# Shaping a minibinder against an ArsR-family regulator

The starting design is a 76-residue helical minibinder that rests its first and third helices against an ArsR-family transcriptional regulator from Azonexaceae.

Target sequence: MDEAEQVFAQVASYFGLLADPTRLRILSCLCGEERPVHDVVERIGLTQANISRHLNILYRAGVVDRRREGSSVLYKVVDPNFVDICRTVSITVASRDLGDELGIGK

Starting binder: SQRRALKTFFALLGRADAIYRRRQNGEDGDEDDDDDARRLNQIVDQAEQVLDRLAEMGLAPELVDMFRAMLRPLRQ

Here is the predicted structure of the unmutated complex.
């Protein structure tokens, strides 16, 4: 049965979306409220073309959604699991070795 | 320092998450549930105060956004 392999492929694809530092920064901007592209550009400090490319990838993957408001397009994270995954991983990393990576280990 | 404040923030986040998960499992009666909810909210308040200090120290705004979003679902 190939259904289990398809699930693993989809899970791997999902984590691939998260394995990009620029996309993680973009997602972090969008976790609390909707933002237009220019606000994300200002907060991240990359080109609008670069930010828009990443937003399109995330939109096509269903992690963010968008709506038009006047002349602006607003984006927001709509994947209910993104923040939960980040919280769980962050707690684990912080409890294990965050001190060493941050130079706190003396 | 920002490093020390980050350590404090994640310690509080971990404590809040642990209490939150215990309440979701439904292990205790009404008295313990009220105490846990009050304690959980107090820890979330403390974590938000530390996060506000991190923002004042210059933590990247998108990290502040994310850390605040991590806390929001835990509040009772």
């Amino acid at each position: 049965m190939d259904e289990a392999e398809q699930v693993f492929a989809q899970v791997a694809s999902y984590f691939g979306l998260l394995a990009d530092p620029t996309r993680l920064r973009i997602l972090s901007c969008l976790c609390g409220e909707e933002r237009p592209v220019h606000d994300v550009v200002e907060r991240i400090g990359l080109t609008q073309a670069n930010i828009s490319r990443h937003l399109n990838i995330l939109y096509r993957a269903g992690v963010v959604d968008r709506r038009r408001e006047g002349s602006s397009v607003l984006y927001k994270v709509v994947d209910p699991n993104f923040v939960d995954i980040c919280r769980t991983v962050s707690i684990t990393v912080a409890s294990r070795d965050l001190g060493d990576e941050l130079g706190i280990g003396k | 320092s920002q490093r020390r404040a980050l350590k404090t923030f994640f310690a509080l986040l971990g404590r809040a998450d642990a209490i939150y998960r215990r309440r979701q499992n439904g292990e205790d009666g009404d008295e313990d549930d009220d105490d846990d909810a009050r304690r959980l909210n107090q820890i979330v308040d403390q974590a938000e105060q530390v996060l506000d200090r991190l923002a004042e120290m210059g933590l990247a705004p998108e990290l502040v956004d994310m850390f605040r979003a991590m806390l929001r679902p835990l509040r009772q």

On binder helix 1, F10 and L13 cover a target stretch running from R87 to L98, D17 forms a salt bridge with target R87, and R21 hydrogen-bonds to target T88. On binder helix 3, E62 and D65 pair with target arginines, while M66, A69, M70 and L74 pack against the surface around target C31, C86 and R87.

Every structure and binding outcome here is computed, and none has been measured. Each step mutates the incumbent, the best design so far, and is judged against it.

## 1. D65->Q/M70->E

Binder D65 forms salt bridges with target R35 and R43. Binder M70 packs against target C86 and R87, with a backbone hydrogen bond to the latter. Does D65->Q/M70->E weaken predicted binding?

Yes, severely, and the model finds no reliable placement for the binder. Glutamine gives up the charge that complements the arginines, and glutamate puts a charge where a nonpolar side chain nestled. Either could be responsible. The starting design remains the incumbent.

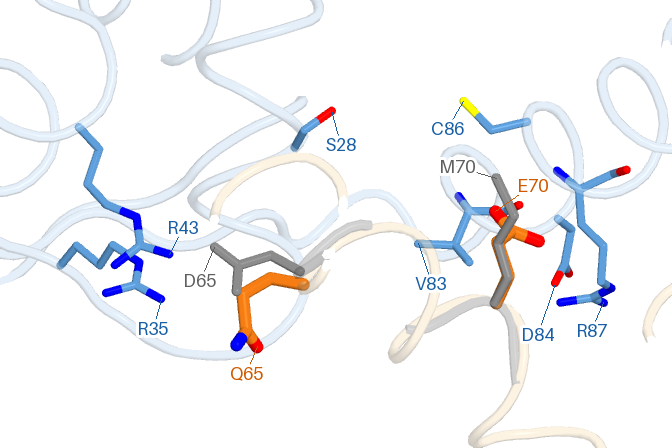
M70->E and D65->Q laid onto the earlier pose near target R35, R43, C86 and R87, with old side chains gray, new ones orange and target residues blue. Here and below, any dashes link polar atoms that lie close in one sampled model; the discussion ignores those that don't recur across predictions.

## 2. G14->A/M66->L

Binder G14, in helix 1, grazes target I91. Binder M66, in helix 3, lies against target S28, C31, F82 and C86. Does G14->A/M66->L sacrifice binding strength?

No, predicted strength improves, and both mutations enter the incumbent. The new residues touch the same partners as the old. Alanine may steady the helix, while leucine may fill the largely nonpolar patch with less flexibility to lose than methionine. Their contributions cannot be separated here.

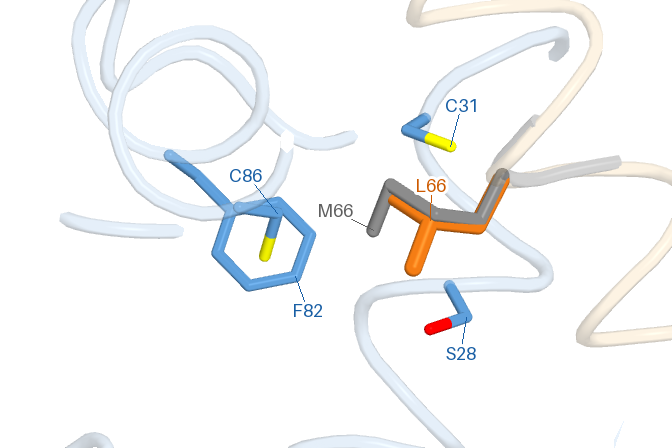
M66->L beside target S28, C31, F82 and C86.

## 3. R3->L/L74->P

Near the binder's two ends, R3 brushes target I104 and L74 packs against target R87. Could R3->L/L74->P cost the binder some of its grip?

Yes, the modelled grip loosens greatly, so the incumbent stays. Binder L3 makes no lasting contact, P74 only skims target D84 and R87, and binder R21 loses its hydrogen bond to target T88. Proline probably disturbs the end of helix 3 and covers the arginine poorly, though the other mutation may contribute.

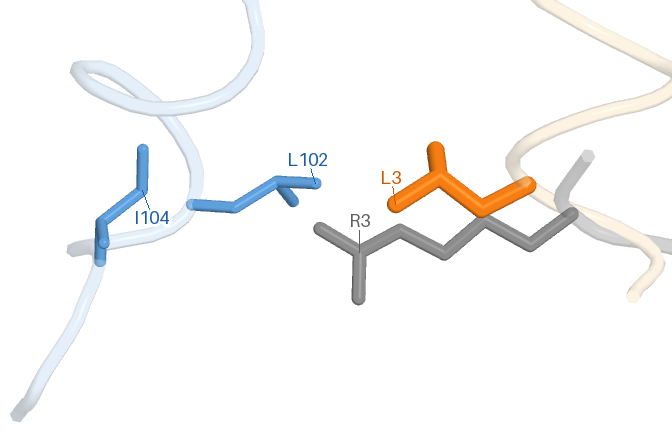
R3->L near target L102 and I104.

## 4. L63->Y/A69->V

In binder helix 3, L63 has no regular target partner, while A69 sits against target C31 and V83. Suppose someone claims that L63->Y/A69->V would impair recognition of the target. Is that true?

True, predicted recognition suffers, and the pair is dropped. Binder Y63 stays off the target and V69 keeps alanine's partners, so the contacts do not explain the decline. Valine's branching may suit the helix less well, or tyrosine may upset the binder's own packing.

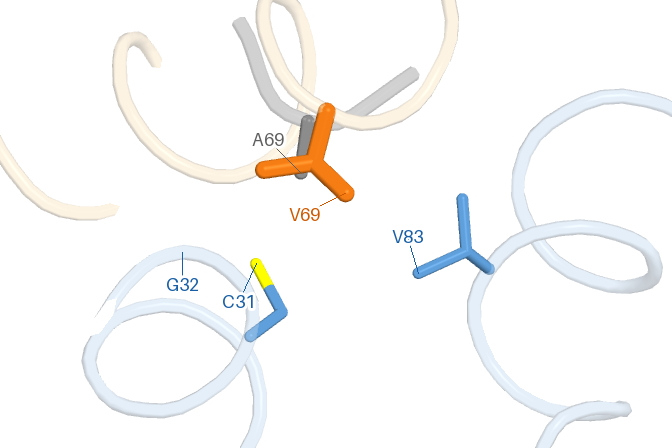
A69->V beside target C31, G32 and V83.

## 5. F10->Y/A11->V

In the incumbent's helix 1, F10 rests on target S90 and A94, and A11 makes no consistent contact. Is the F10->Y/A11->V variant worse at binding?

No, it is predicted to be better, and it becomes the incumbent. Binder Y10 keeps an aromatic ring on target A94, while V11 reaches target L102. Extra nonpolar contact is a plausible explanation, but neither mutation is tested alone.

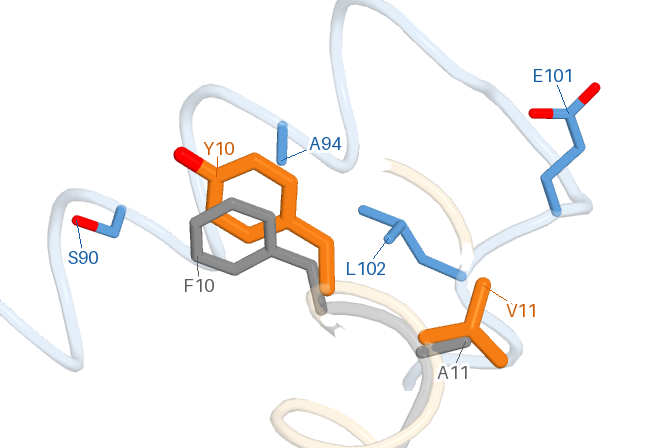
F10->Y and A11->V near target S90, A94, E101 and L102.

## 6. R4->E/D28->G

Neither binder R4, in helix 1, nor binder D28, in a loop, holds a contact with the target. Does R4->E/D28->G weaken binding?

No, predicted binding looks about the same, and the incumbent is retained. The replacements also stay clear of the target, which probably explains why reversing one charge and removing another matters so little.

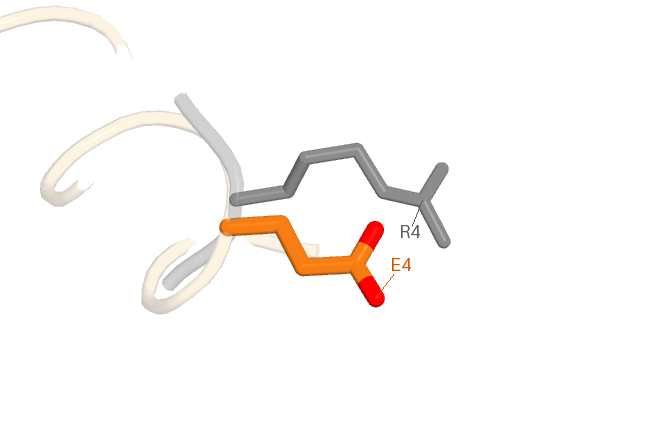
R4->E, with no target residue close enough to draw.

## 7. L66->I/M70->K

Binder L66 packs against target S28, F82 and C86. One turn along, binder M70 covers target V83, C86 and R87 and keeps its backbone hydrogen bond. Does L66->I/M70->K sacrifice binding strength?

Yes, predicted strength falls sharply, and no dependable complex emerges. Lysine would bring positive charge into a partly nonpolar site beside target R87. Isoleucine branches closer to the backbone than leucine and may fit differently. Neither is carried forward.

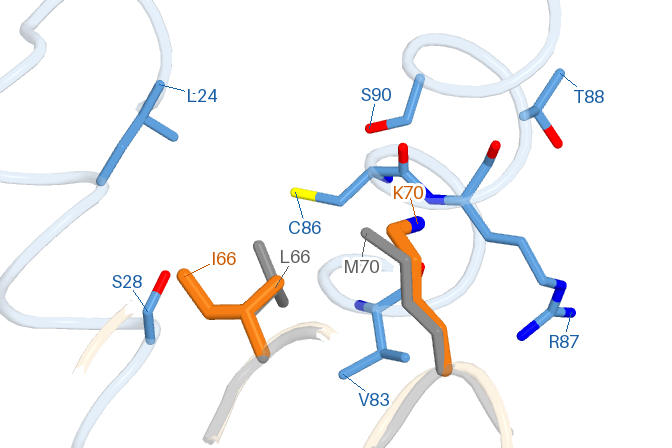
M70->K and L66->I laid onto the earlier pose near target S28, V83, C86 and R87.

## 8. G29->A/P73->A

Binder G29 lies in a loop with no steady target partner, and P73, late in helix 3, lightly touches target R87. Could G29->A/P73->A cost the binder some grip?

No, the computed grip tightens, and both alanines join the incumbent. Binder A29 stays off the target, A73 just brushes target D84 and R87, and binder M70 loses its backbone hydrogen bond. These contacts do not account for the gain. Removing proline may let helix 3 finish more regularly, or replacing glycine may stiffen the loop.

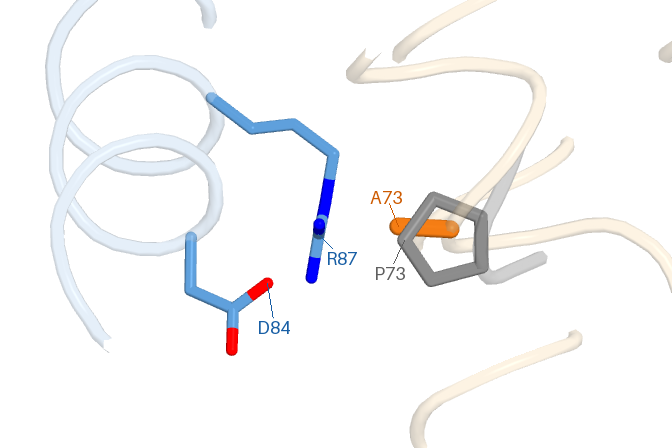
P73->A near target D84 and R87.

## 9. A73->D/L74->Y

Binder A73 skims target D84 and R87, and binder L74 leans on that same arginine. Is it true that A73->D/L74->Y would impair recognition?

True, modelled recognition is badly impaired, and the incumbent stands. Binder D73 forms a salt bridge with target R87 but sits near the like charge of target D84. Binder Y74 still packs on the arginine.

Helix 3 gains some contacts, including M70's backbone hydrogen bond, although M70 leaves target V83. Meanwhile, binder D17 loses its bridge to target R87 and binder R21 its bond to target T88. The new pairing seems to come at the expense of helix 1.

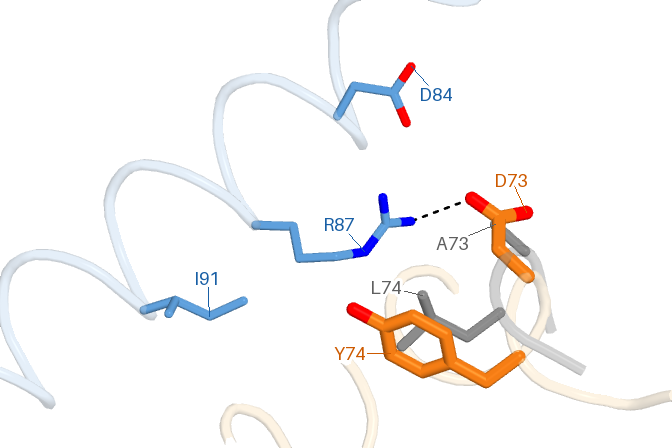
A73->D and L74->Y near target D84, R87 and I91.

## 10. A47->G/A55->E

Binder A47 and A55 both belong to helix 2, and neither engages the target. Is the A47->G/A55->E variant a worse binder than the incumbent?

No, the two are comparable in the prediction, so nothing is adopted. The new residues make no lasting target contact either. This helix appears to serve as a scaffold and to tolerate these changes.

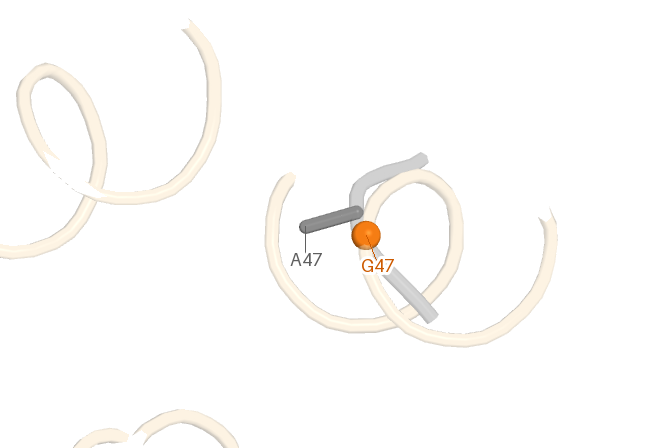
A47->G, with no target residue within drawing range.

## 11. E62->D/L74->Y

Binder E62 packs against target R25 and forms a salt bridge with it, while binder L74 rests on target R87. Does E62->D/L74->Y weaken binding?

Yes, predicted binding is much weaker, and the variant is discarded. Binder D62 preserves the bridge, Y74 packs on and hydrogen-bonds to target R87, and binder M70 regains its backbone bond. Yet binder D17 and R21 again lose their polar links to target R87 and T88. Tyrosine is common to this step and step 9, suggesting that it disrupts the arrangement around the arginine.

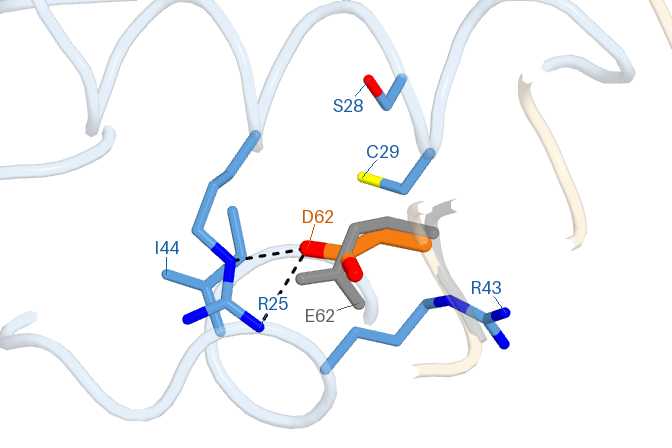
E62->D near target R25, S28, C29 and R43.

## 12. L13->A/D17->E

In binder helix 1, L13 packs against target R87 and I91. Binder D17 bridges to that arginine and also touches the isoleucine. Does L13->A/D17->E sacrifice binding strength?

Yes, a great deal is lost in the prediction, which yields no trustworthy pose. Alanine removes most of leucine's packing surface, and glutamate carries its charge on a longer arm that may miss the arginine. The blame cannot be divided, and the incumbent is kept.

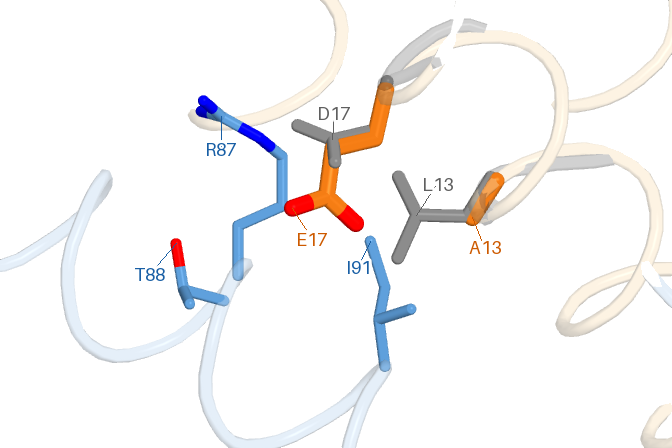
D17->E and L13->A laid onto the earlier pose near target R87, T88 and I91.

## 13. A14->G/P61->Q

Binder A14 is in slight contact with target I91, and P61, early in helix 3, packs against target R43. Could A14->G/P61->Q loosen the binder's grip?

Yes, the predicted grip loosens, and both mutations are set aside. Binder G14 still grazes target I91, but Q61 now only brushes target R43. Lost proline packing may matter, as may glycine's flexibility, which would agree with step 2.

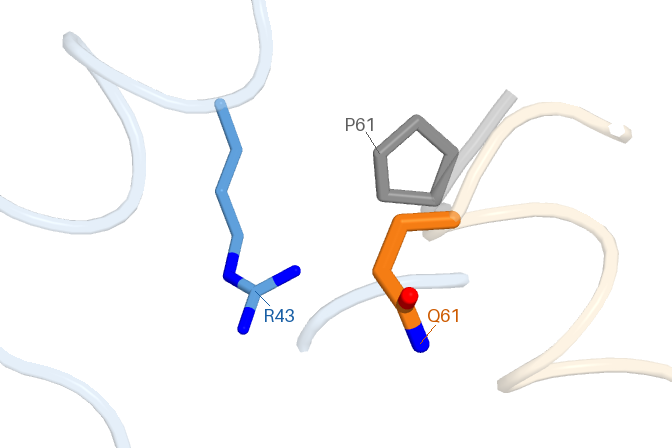
P61->Q beside target R43.

## 14. Y10->F/L13->T

Binder Y10 now lies on target A94 and L98, and binder L13 on target R87 and I91. Would it be true to say that Y10->F/L13->T impairs recognition?

Yes, computed recognition is far poorer, and the incumbent holds. Binder F10 rests on target S90 and A94, and T13 keeps leucine's partners. Binder R72 gains a hydrogen bond to the backbone of target G32, but binder A69 leaves target V83 and binder M70 leaves target C86.

Earlier incumbents accommodate F10, so suspicion falls more on threonine. Being smaller and more polar than leucine, it may support the interface poorly, though it is not tested alone.

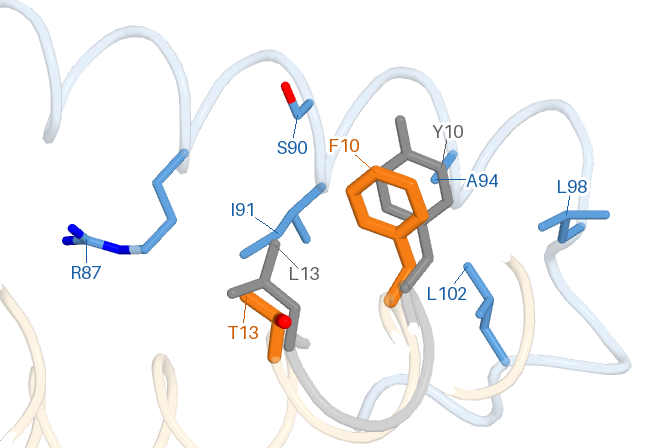
Y10->F and L13->T near target R87, S90, I91, A94 and L98.

## 15. V11->A/M70->F

In the incumbent, binder V11 only grazes target I104, while binder M70 packs against target V83, C86 and R87. Is the V11->A/M70->F variant worse at binding?

Yes, it is predicted to be far worse, with no convincing docked arrangement, and it is dropped. Earlier designs dock with A11, which points toward phenylalanine as the likelier cause. Its rigid ring may not fit where methionine can bend, so being nonpolar may not be enough here.

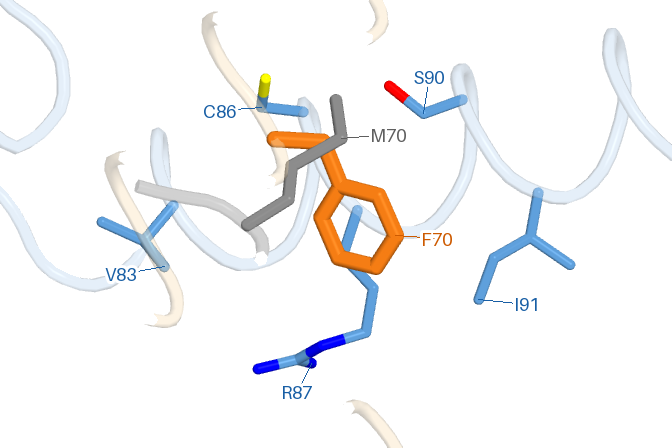
M70->F near target V83, C86, R87, S90 and I91.

## 16. E62->D/L74->V

Binder E62 pairs with target R25, and binder L74 packs along target R87. Does E62->D/L74->V weaken binding?

Yes, predicted binding weakens, and the incumbent is unchanged. Binder D62 and V74 keep these same contacts, so the cause is not evident, although both side chains have less reach. This variant differs from step 11 only at position 74 and falls less, indicating that valine is tolerated better than tyrosine there.

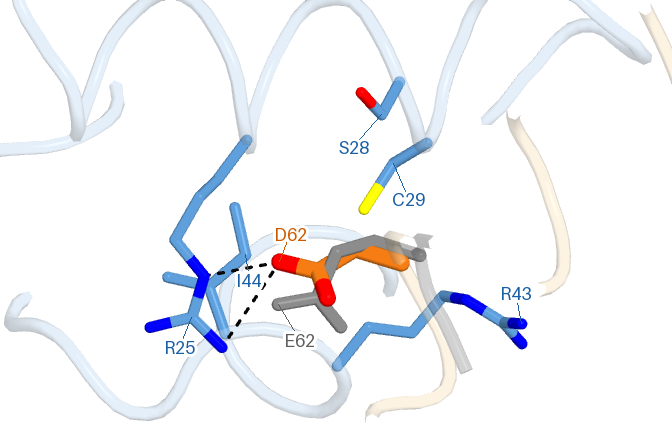
E62->D beside target R25, with S28, C29, R43 and I44 nearby.

## What this target wants

The best design is the one from step 8, carrying F10->Y/A11->V/G14->A/G29->A/M66->L/P73->A. It is predicted to bind far better than the start, with a confidently modelled interface.

Final binder: SQRRALKTFYVLLARADAIYRRRQNGEDADEDDDDDARRLNQIVDQAEQVLDRLAEMGLAPELVDLFRAMLRALRQ

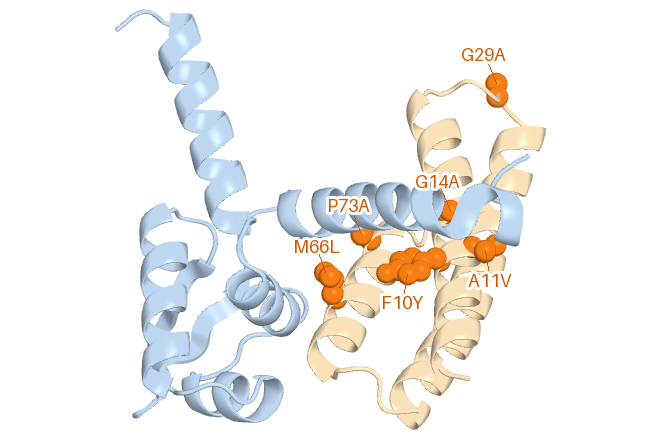
The whole final complex, with the target pale blue, the binder pale orange and side chains that differ from the start as orange spheres.

Because mutations come in pairs, preferences at single positions are inferences. On binder helix 1, the predictions favor an aromatic Y10 over target A94 and L98, and a full-sized nonpolar L13 against target R87 and I91. Binder D17 and R21 supply polar links to target R87 and T88. The final model also has binder K7 packing on target L98 and L102 and forming a salt bridge with target E101.

On binder helix 3, they favor acidic E62 and D65 facing target R25, R35 and R43, with P61 against the last of these. The nonpolar center suits binder L66 on target S28, F82 and C86, a small A69 on target C31 and V83, and a flexible M70 on target V83, C86 and R87. Binder L74 completes the packing around that arginine. Alanines at binder positions 14 and 73 accompany predicted gains, perhaps by steadying the helices.

The predictions argue against a charge or an aromatic ring at binder position 70, a smaller residue at 13, and proline or tyrosine at 74. Above all, they favor preserving the way both binder helices meet target R87, since variants that add a bond to it while losing the link from binder D17 fare much worse.